# Reshaping a minibinder against a Thioalkalivibrio CAP domain

An exposed strand offers a binder backbone hydrogen bonds, but the side chains around it must be accommodated too. On this CAP domain-containing protein from an unclassified Thioalkalivibrio, that meant facing a bulky tryptophan, positively charged arginines and polar loops all at once. All structures and binding outcomes here came from computation, and none was measured.

Target sequence: MQGGVLQKVIEGRPATGLGVALMMLNGCASTPPGHPLAEEINDYREARGLPAIPWSPALAKVAEVHLADIEAHDPTARECSLHSWSDKGPWTSCCYRADDPASAQCMRDKPRELIDDAYPHSGFEIVAWRSEAMSEATALAIWRRSPAHDAVLANEGVWASRDWQALGAALSDEHAVVWFGQEPDPMSD

Starting 66-residue minibinder: MRFRLEPDDYVKYYRSGNFRVYEVERDGKKYYVVFRGNKPPIIIPADKKPTFEKDDDFLEIEVEEE

The predicted pose of the binder on its target:
């Protein structure tokens, strides 16, 4: 029987306060949203007196897809930054460059391009690469040493007017990819 | 010091802002040559096993000091 006992669980309904307490213990606070890298970022924010950024399954998917594109297709060849996207996937390719204003729109559009209604808002990315093994701690250290990236992590500078409402992350042996959104993930219930 | 990069010397190319890293071999030894815009390049013997780290603003290079 492939789990037919599930019907019997219904019959065994919690009788009183013990059942309620057990349901509260099973109630999901222990079902972690996210990723250890997102936890590391939120620990850093807590140490600075900032609210935690809610996990976003949608932005996590964007991070996973971009990390895979970077590693499989190397969209950073030549003059393109780590925010670039190859022409090998179902998205608009781009060569993201700080001196090209049009390329900045590429980043902002990616959540809508990849996951449609799941996150119909702008996204913002930070990325790190390391020639040795990457870890959550080394990724955070790389970004903290960069004033512009530290400002993203901490909602400072141009980011100070609105708290981040969505966070997604992916990590590999060489790369760390994090996406931020200023709007809540509709699916992050 | 004078550098001549030839087509066969491009074994590694990496860009972040104005940085380009080449791995070249001369007289049986390998080197990383890091160009920084118009500044003099940095030359790191590969046997020092440098660690490279970057984000979209910086390239950092760590070499263990002995």
């Amino acid at each position: 029987m492939q789990g037919g006992v599930l019907q019997k669980v219904i019959e065994g309904r919690p009788a009183t306060g013990l059942g309620v307490a057990l349901m509260m213990l099973n109630g999901c606070a222990s079902t972690p949203p996210g990723h250890p890298l997102a936890e590391e970022i939120n620990d850093y924010r807590e140490a600075r007196g900032l609210p935690a950024i809610p996990w976003s399954p949608a932005l996590a998917k964007v991070a996973e897809v971009h990390l895979a594109d970077i590693e499989a297709h190397d969209p950073t060849a030549r003059e393109c930054s780590l925010h670039s996207w190859s022409d090998k996937g179902p998205w608009t390719s781009c060569c993201y460059r700080a001196d090209d204003p049009a390329s900045a729109q590429c980043m902002r559009d990616k959540p809508r391009e990849l996951i449609d209604d799941a996150y119909p808002h702008s996204g913002f990315e930070i990325v790190a690469w390391r020639s040795e093994a990457m870890s959550e701690a080394t990724a955070l250290a790389i970004w903290r040493r960069s004033p512009a990236h530290d400002a993203v992590l901490a909602n400072e500078g141009v980011w100070a007017s609105r708290d981040w409402q969505a966070l997604g992350a992916a990590l590999s042996d060489e790369h760390a990819v994090v996406w931020f959104g200023q709007e809540p993930d509709p699916m992050s219930d | 010091m004078r550098f001549r990069l030839e087509p066969d010397d491009y074994v590694k190319y990496y860009r972040s802002g104005n940085f380009r890293v080449y791995e070249v071999e001369r007289d049986g030894k390998k080197y990383y040559v890091v160009f920084r815009g118009n500044k003099p390049p940095i030359i790191i013997p590969a046997d020092k096993k440098p660690t490279f780290e970057k984000d979209d603003d910086f390239l950092e290079i760590e070499v263990e000091e002995e």

In the starting model, the binder's fifth strand paired with the target's backbone at Trp129 and Ser131. The following loop reached the target's His83, Ser146 and His149, while the binder's first strand lay against the target's Trp129, Arg78 and Glu79. Every swap below was made in the binder.

## 1. Phe52Lys

The Phe52Lys mutant's predicted affinity was lower than that of the starting design. Phe52, in the fifth strand, had rested against the target's Trp129 and Ser131 and hydrogen-bonded to the latter through its backbone. The mutant could not be placed reliably, but a flexible, charged lysine was probably a poor substitute for a ring beside tryptophan.

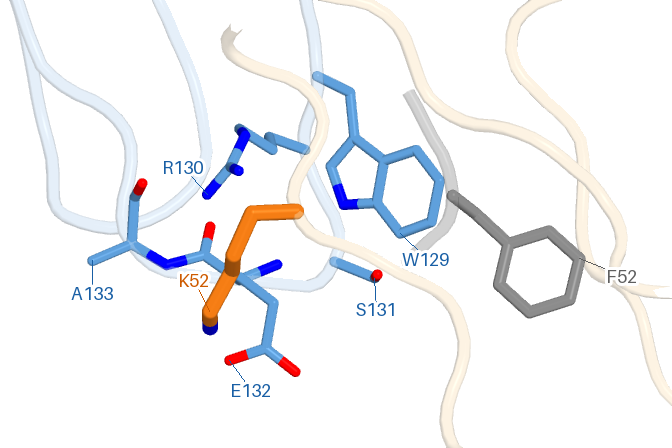
Phe52Lys laid onto the earlier pose near Trp129 and Ser131, with the old side chain gray, the new one orange and target residues blue. Throughout, dashed lines are the polar contacts of just the one model drawn; the description keeps to bonds found in a majority of the models.

## 2. Arg15Leu

The Arg15Leu mutant, also built from the starting design, was the stronger predicted binder. In the first strand, Arg15 had lain against the target's Arg78 and Glu79. Leucine instead met the target's Trp129, which the binder's Tyr14 released. Removing a positive charge near another arginine may have helped. The swap was carried forward.

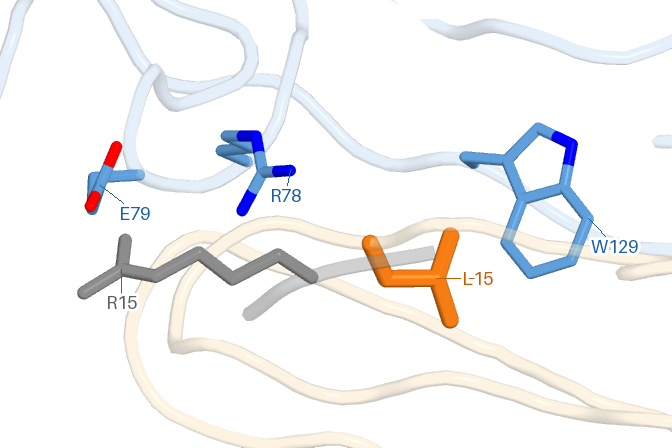
Arg15Leu with the target's Arg78, Glu79 and Trp129.

## 3. Glu53Leu

Predicted binding by the Glu53Leu mutant trailed that of the best design so far. Glu53, in the fifth strand, had formed salt bridges with the target's Arg130 and Arg145 and touched its Ile142. No dependable pose emerged, though leucine, while suited to isoleucine, could not have paired with either arginine.

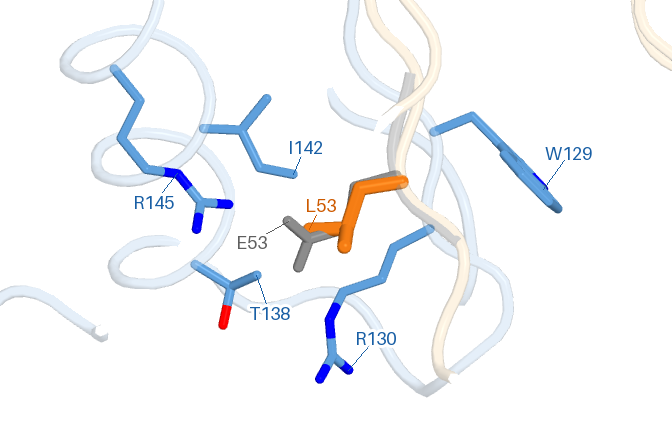
Glu53Leu with the target's Arg130, Ile142 and Arg145.

## 4. Glu53Lys

The computed affinity of the Glu53Lys mutant was far lower than that of the best design so far. Its placement was also uncertain. Reversing the charge presumably turned attraction to the target's Arg130 and Arg145 into repulsion, which would explain why lysine fared worse than neutral leucine.

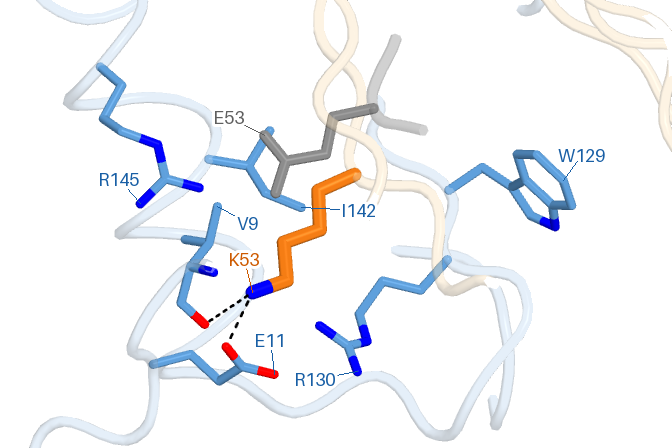
Glu53Lys with the target's Arg130, Ile142 and Arg145.

## 5. Tyr13Val

Built from the best design so far, the Tyr13Val mutant was expected to be the weaker binder. Tyr13 had extended from the first strand to the target's Trp129 and Ser131. The shorter valine may have left a gap in this arrangement, although the mutant's pose was too uncertain to tell.

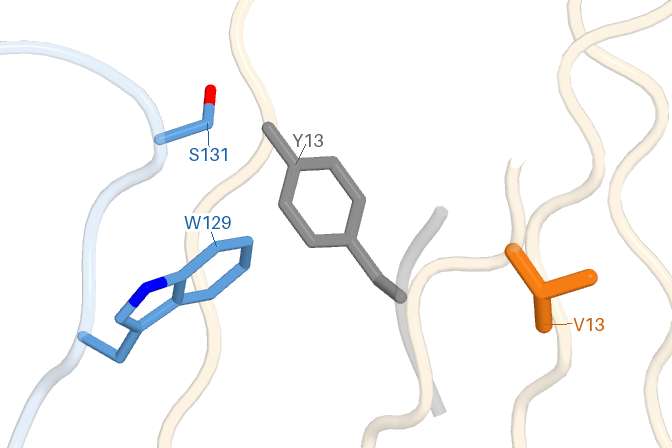
Tyr13Val laid onto the earlier pose, near the target's Trp129 and Ser131.

## 6. Val11Lys/Tyr13Val/Asp56Gly/Phe58Gln

Modelled binding by the Val11Lys/Tyr13Val/Asp56Gly/Phe58Gln mutant fell short of the best design so far. Val11 had made no lasting contact. In the binder's loop, Asp56 had hydrogen-bonded to the target's His83 and His149, and Phe58 had covered its Ser146 and Pro147. No trustworthy pose was found. Tyr13Val had already been unfavorable alone, so the other swaps' effects remained unknown.

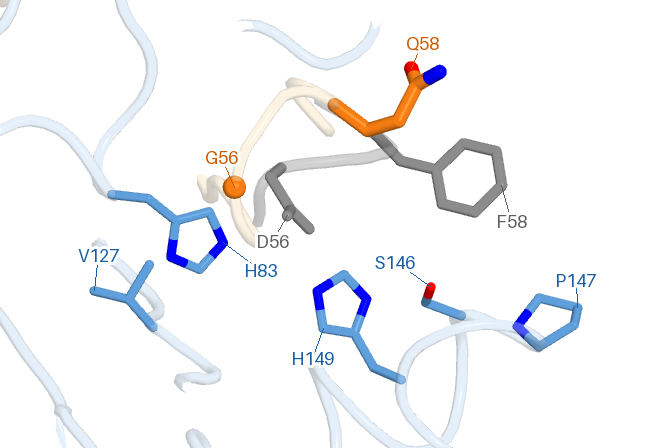
Asp56Gly and Phe58Gln with the target's His83, Ser146, Pro147 and His149.

## 7. Arg4Glu/Tyr14Phe/Lys54Ser/Glu60Trp

The Arg4Glu/Tyr14Phe/Lys54Ser/Glu60Trp mutant's predicted affinity was higher than that of the best design so far. Position 4 stayed out of the interface, and Phe14 only grazed the target's Asp74 and Thr76. Ser54 kept the backbone hydrogen bond to the target's Trp129 without lysine's side-chain packing. In the sixth strand, Trp60 exchanged a salt bridge to the target's Arg145 for packing against that arginine and Ile10.

The binder also shifted, bringing its Gly17 into a backbone hydrogen bond with the target's Cys80. No single swap could be credited, and all were carried forward.

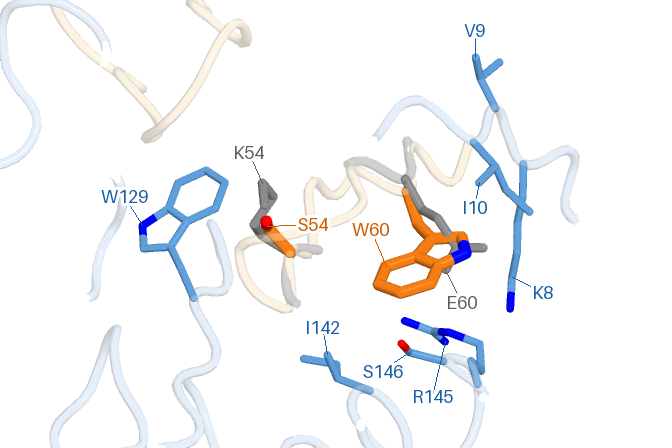
Lys54Ser and Glu60Trp, with the old binder laid onto the new pose, near the target's Ile10, Trp129 and Arg145.

## 8. Asp57Tyr

The Asp57Tyr mutant was predicted to be neither stronger nor weaker than the best design so far. This loop aspartate had leaned on the target's His149, which tyrosine merely brushed. As the binder moved, its first strand gained contacts with the target's Glu79, Cys80 and Ser81 but loosened from Trp129 and Ser131. The changes may have cancelled out, and Asp57 stayed.

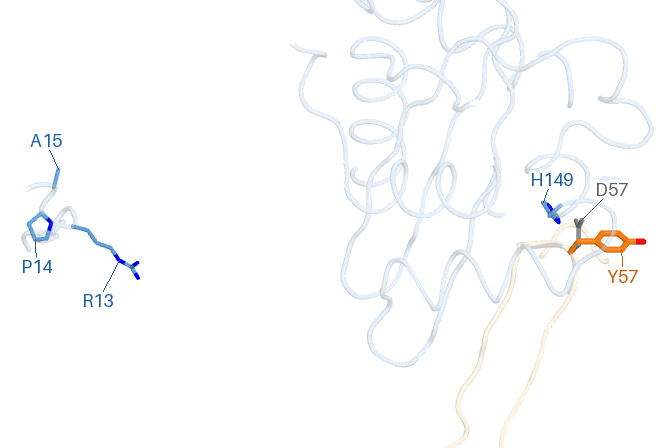
Asp57Tyr with the target's Arg13, Pro14, Ala15 and His149.

## 9. Phe14Leu/Phe19His/Glu64Thr/Glu65Gln

Computed binding by the Phe14Leu/Phe19His/Glu64Thr/Glu65Gln mutant resembled that of the best design so far. Of the new residues, only Leu14 held steady contact, against the target's Trp129. In the shifted pose, the binder's Tyr13 left that ring for the target's Asp74, so one hydrophobic contact apparently replaced another. None of these swaps was kept.

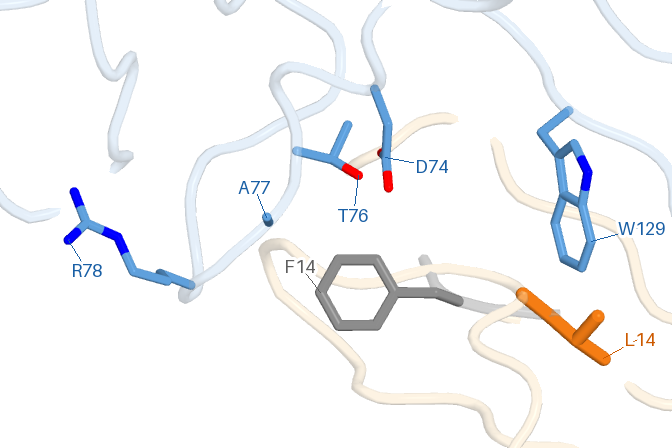
Phe14Leu with the target's Asp74, Thr76 and Trp129.

## 10. Tyr13Val

In this background, the Tyr13Val mutant's predicted affinity was higher than that of the best design so far. Valine kept contact with the target's Trp129 but not Ser131. The binder settled differently, with Phe14 against the target's Leu82 and Trp129, Asp56 reaching its Val127, and Leu15 leaving the tryptophan.

The same swap had been unfavorable in mutant 5, before the changes of mutant 7. A smaller side chain here seemingly paid off only once the rest of the interface could rearrange to compensate. Val13 was carried forward.

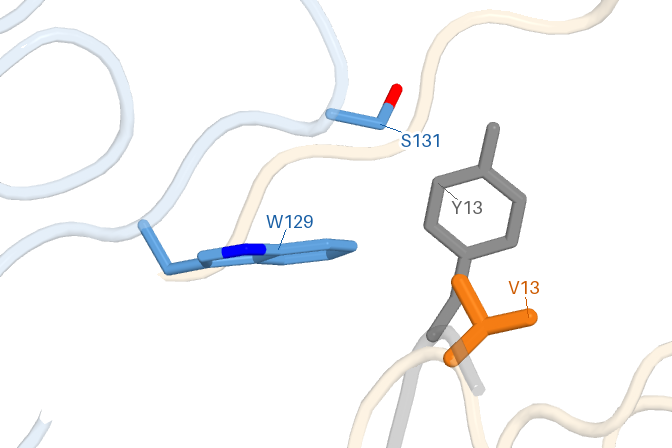
Tyr13Val with the target's Trp129 and Ser131.

## 11. Phe14Met

Made from the new best design so far, the Phe14Met mutant was the weaker binder in the prediction. Phenylalanine had spanned the target's Leu82 and Trp129, whereas methionine reached only Trp129. The binder shifted, its Val13 lost the tryptophan, and its Ser16 lost a hydrogen bond to the target's Leu82 backbone. New bonds to the target's Thr76 apparently did not compensate.

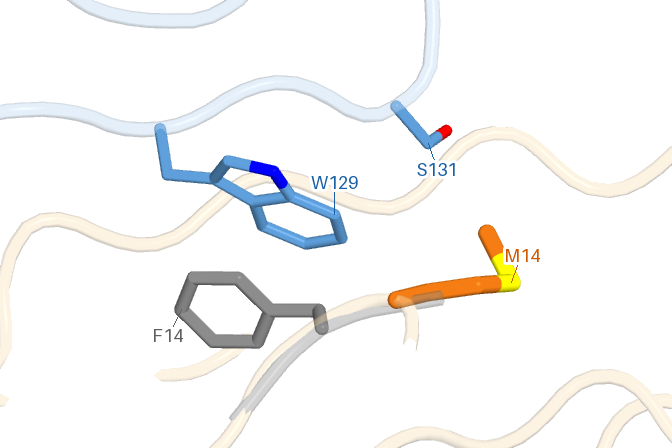
Phe14Met, with the old binder laid onto the new pose, near the target's Trp129 and Ser131.

## 12. Asp56Gly

Predicted binding by the Asp56Gly mutant lagged behind that of the best design so far. Asp56 had hydrogen-bonded to the target's Ser81 and Leu82 backbone while nestling against Leu82 and Val127. Glycine kept only a faint touch on the latter pair. The loss probably reflected the missing carboxylate, perhaps along with a floppier loop.

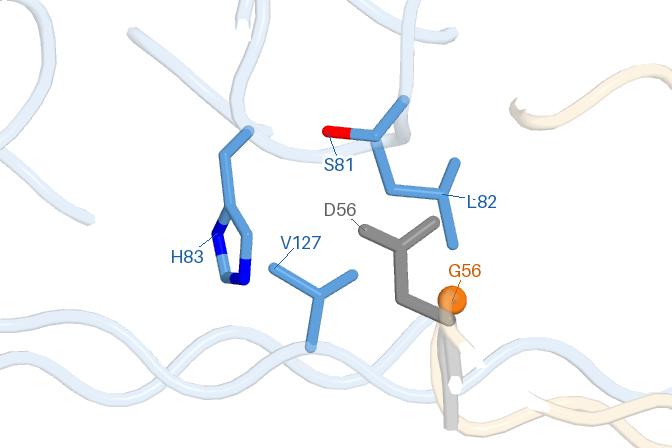
Asp56Gly with the target's Ser81, Leu82, His83 and Val127.

## 13. Ser54Tyr

The Ser54Tyr mutant's modelled affinity was lower than that of the best design so far. Tyrosine preserved the backbone bond to the target's Trp129 and added packing against that residue and Leu82. However, the binder's Asp56 traded its hydrogen bonds to the target's Ser81 and Leu82 for one to His83. The ring may have crowded the neighboring loop, costing more than it added.

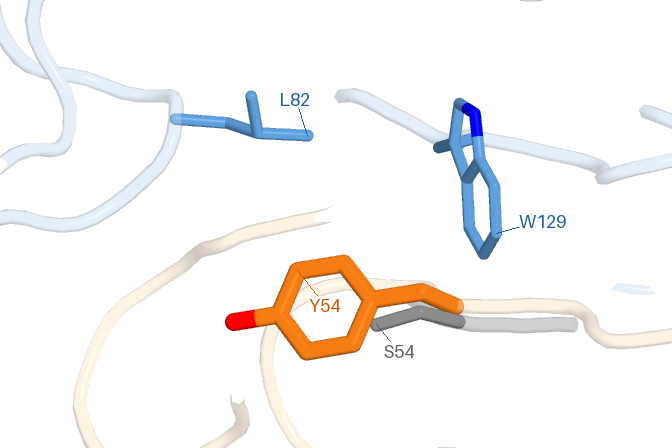
Ser54Tyr, with the old binder laid onto the new pose, near the target's Leu82 and Trp129.

## 14. Phe14Val

The Phe14Val mutant, derived from the best design so far, was expected to bind more weakly. Like methionine, valine touched the target's Trp129 but missed Leu82, and the binder's Val13 and Ser16 lost the same contacts as the pose moved. Hydrophobicity alone seemed insufficient, since this arrangement apparently needed the breadth of a ring.

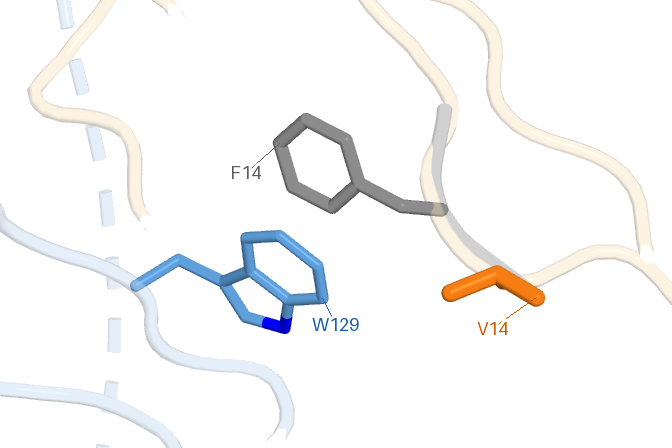
Phe14Val, with the old binder laid onto the new pose, near the target's Trp129.

## 15. Asp55Tyr

Computed binding by the Asp55Tyr mutant fell far behind that of the best design so far. In the binder's loop, Asp55 had hydrogen-bonded to the target's Ser146 and His149. Tyrosine lay against both, and against Ile142, without those bonds. The binder's Asp56 meanwhile lost its hold on the target's Leu82 and Val127, suggesting that the bulky ring pushed the loop out of place.

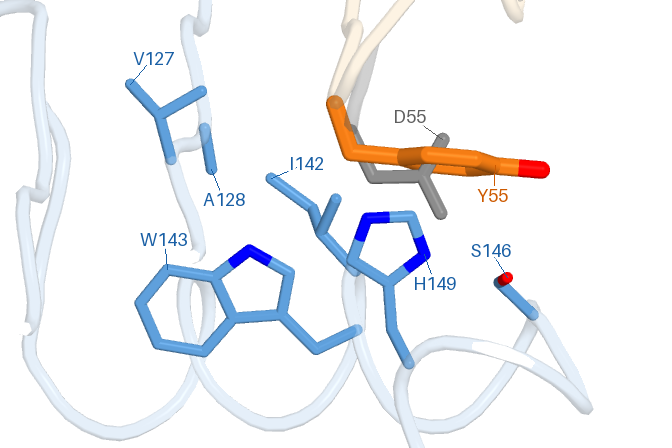
Asp55Tyr with the target's Val127, Ile142, Ser146 and His149.

## 16. Leu15Ser

The Leu15Ser mutant's predicted affinity was higher than that of the best design so far. By now Leu15 engaged the target only through a backbone hydrogen bond to Thr76. Serine kept it and added another from its hydroxyl, while the binder's Asp55 gained a backbone bond to the target's His149. With position 15 no longer on the tryptophan, a small polar residue probably suited it better. Ser15 was carried forward.

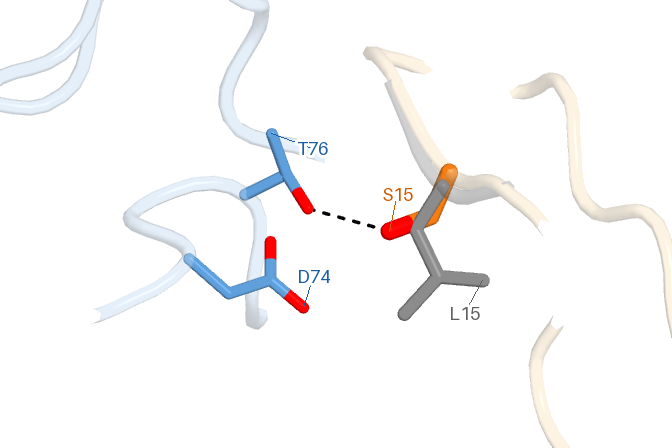
Leu15Ser, with the old binder laid onto the new pose, near the target's Asp74 and Thr76.

## 17. Asp55Ala

Built from the best design so far, the Asp55Ala mutant was predicted to bind about equally well. Alanine still touched the target's His149, but the hydrogen bonds to it and Ser146 disappeared, as did those from the binder's Asp56 to the target's Ser81 and Leu82. The contacts did not explain why this cost so little. Still, the result suggested that tyrosine's bulk, more than the missing carboxylate, had hurt mutant 15. Asp55 stayed.

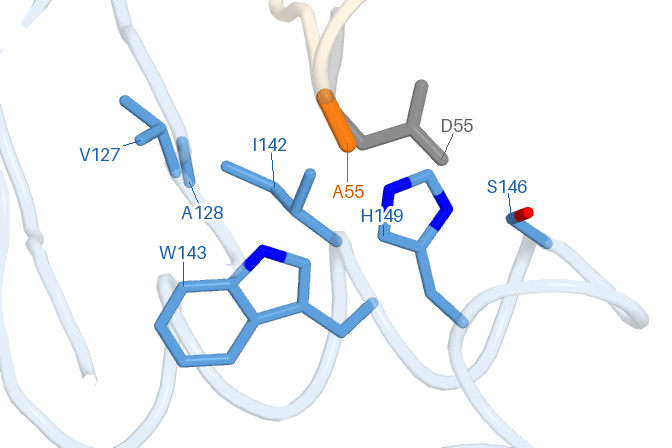
Asp55Ala with the target's Val127, Ile142, Ser146 and His149.

## What the predictions favored

The best design overall was mutant 16, carrying Arg4Glu/Tyr13Val/Tyr14Phe/Arg15Ser/Lys54Ser/Glu60Trp. Its interface was modelled with confidence, and its predicted binding was far stronger than that of the starting design.

Final sequence: MRFELEPDDYVKVFSSGNFRVYEVERDGKKYYVVFRGNKPPIIIPADKKPTFESDDDFLWIEVEEE

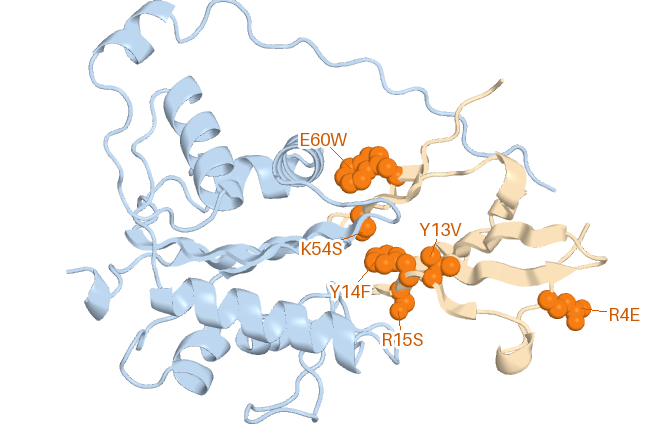
The final complex, with the target pale blue, the binder pale orange and side chains that differ from the start as orange spheres.

The predictions favored a binder strand paired with the target's backbone at Trp129 and Ser131, carrying an aromatic residue at 52 and an acid at 53 between the target's Arg130 and Arg145. The binder's Trp60 and Glu62 also met that last arginine, though neither was tested alone.

In the final pose, the binder's first strand did best with a compact valine at 13, phenylalanine at 14 spanning the target's Leu82 and Trp129, and serine at 15 bonding to the target's Thr76. Serine suited binder position 54, aspartate or alanine suited 55, and aspartate at 56 reached the target's Ser81 and Leu82. Position 57 was tolerant when tested.

The predictions disfavored lysine at 52, loss or especially reversal of the charge at 53, bulky rings at 54 or 55, glycine at 56, and methionine or valine at 14. These preferences belonged to the pose in which they were tested, so a swap rejected before a rearrangement could be worth trying again after it.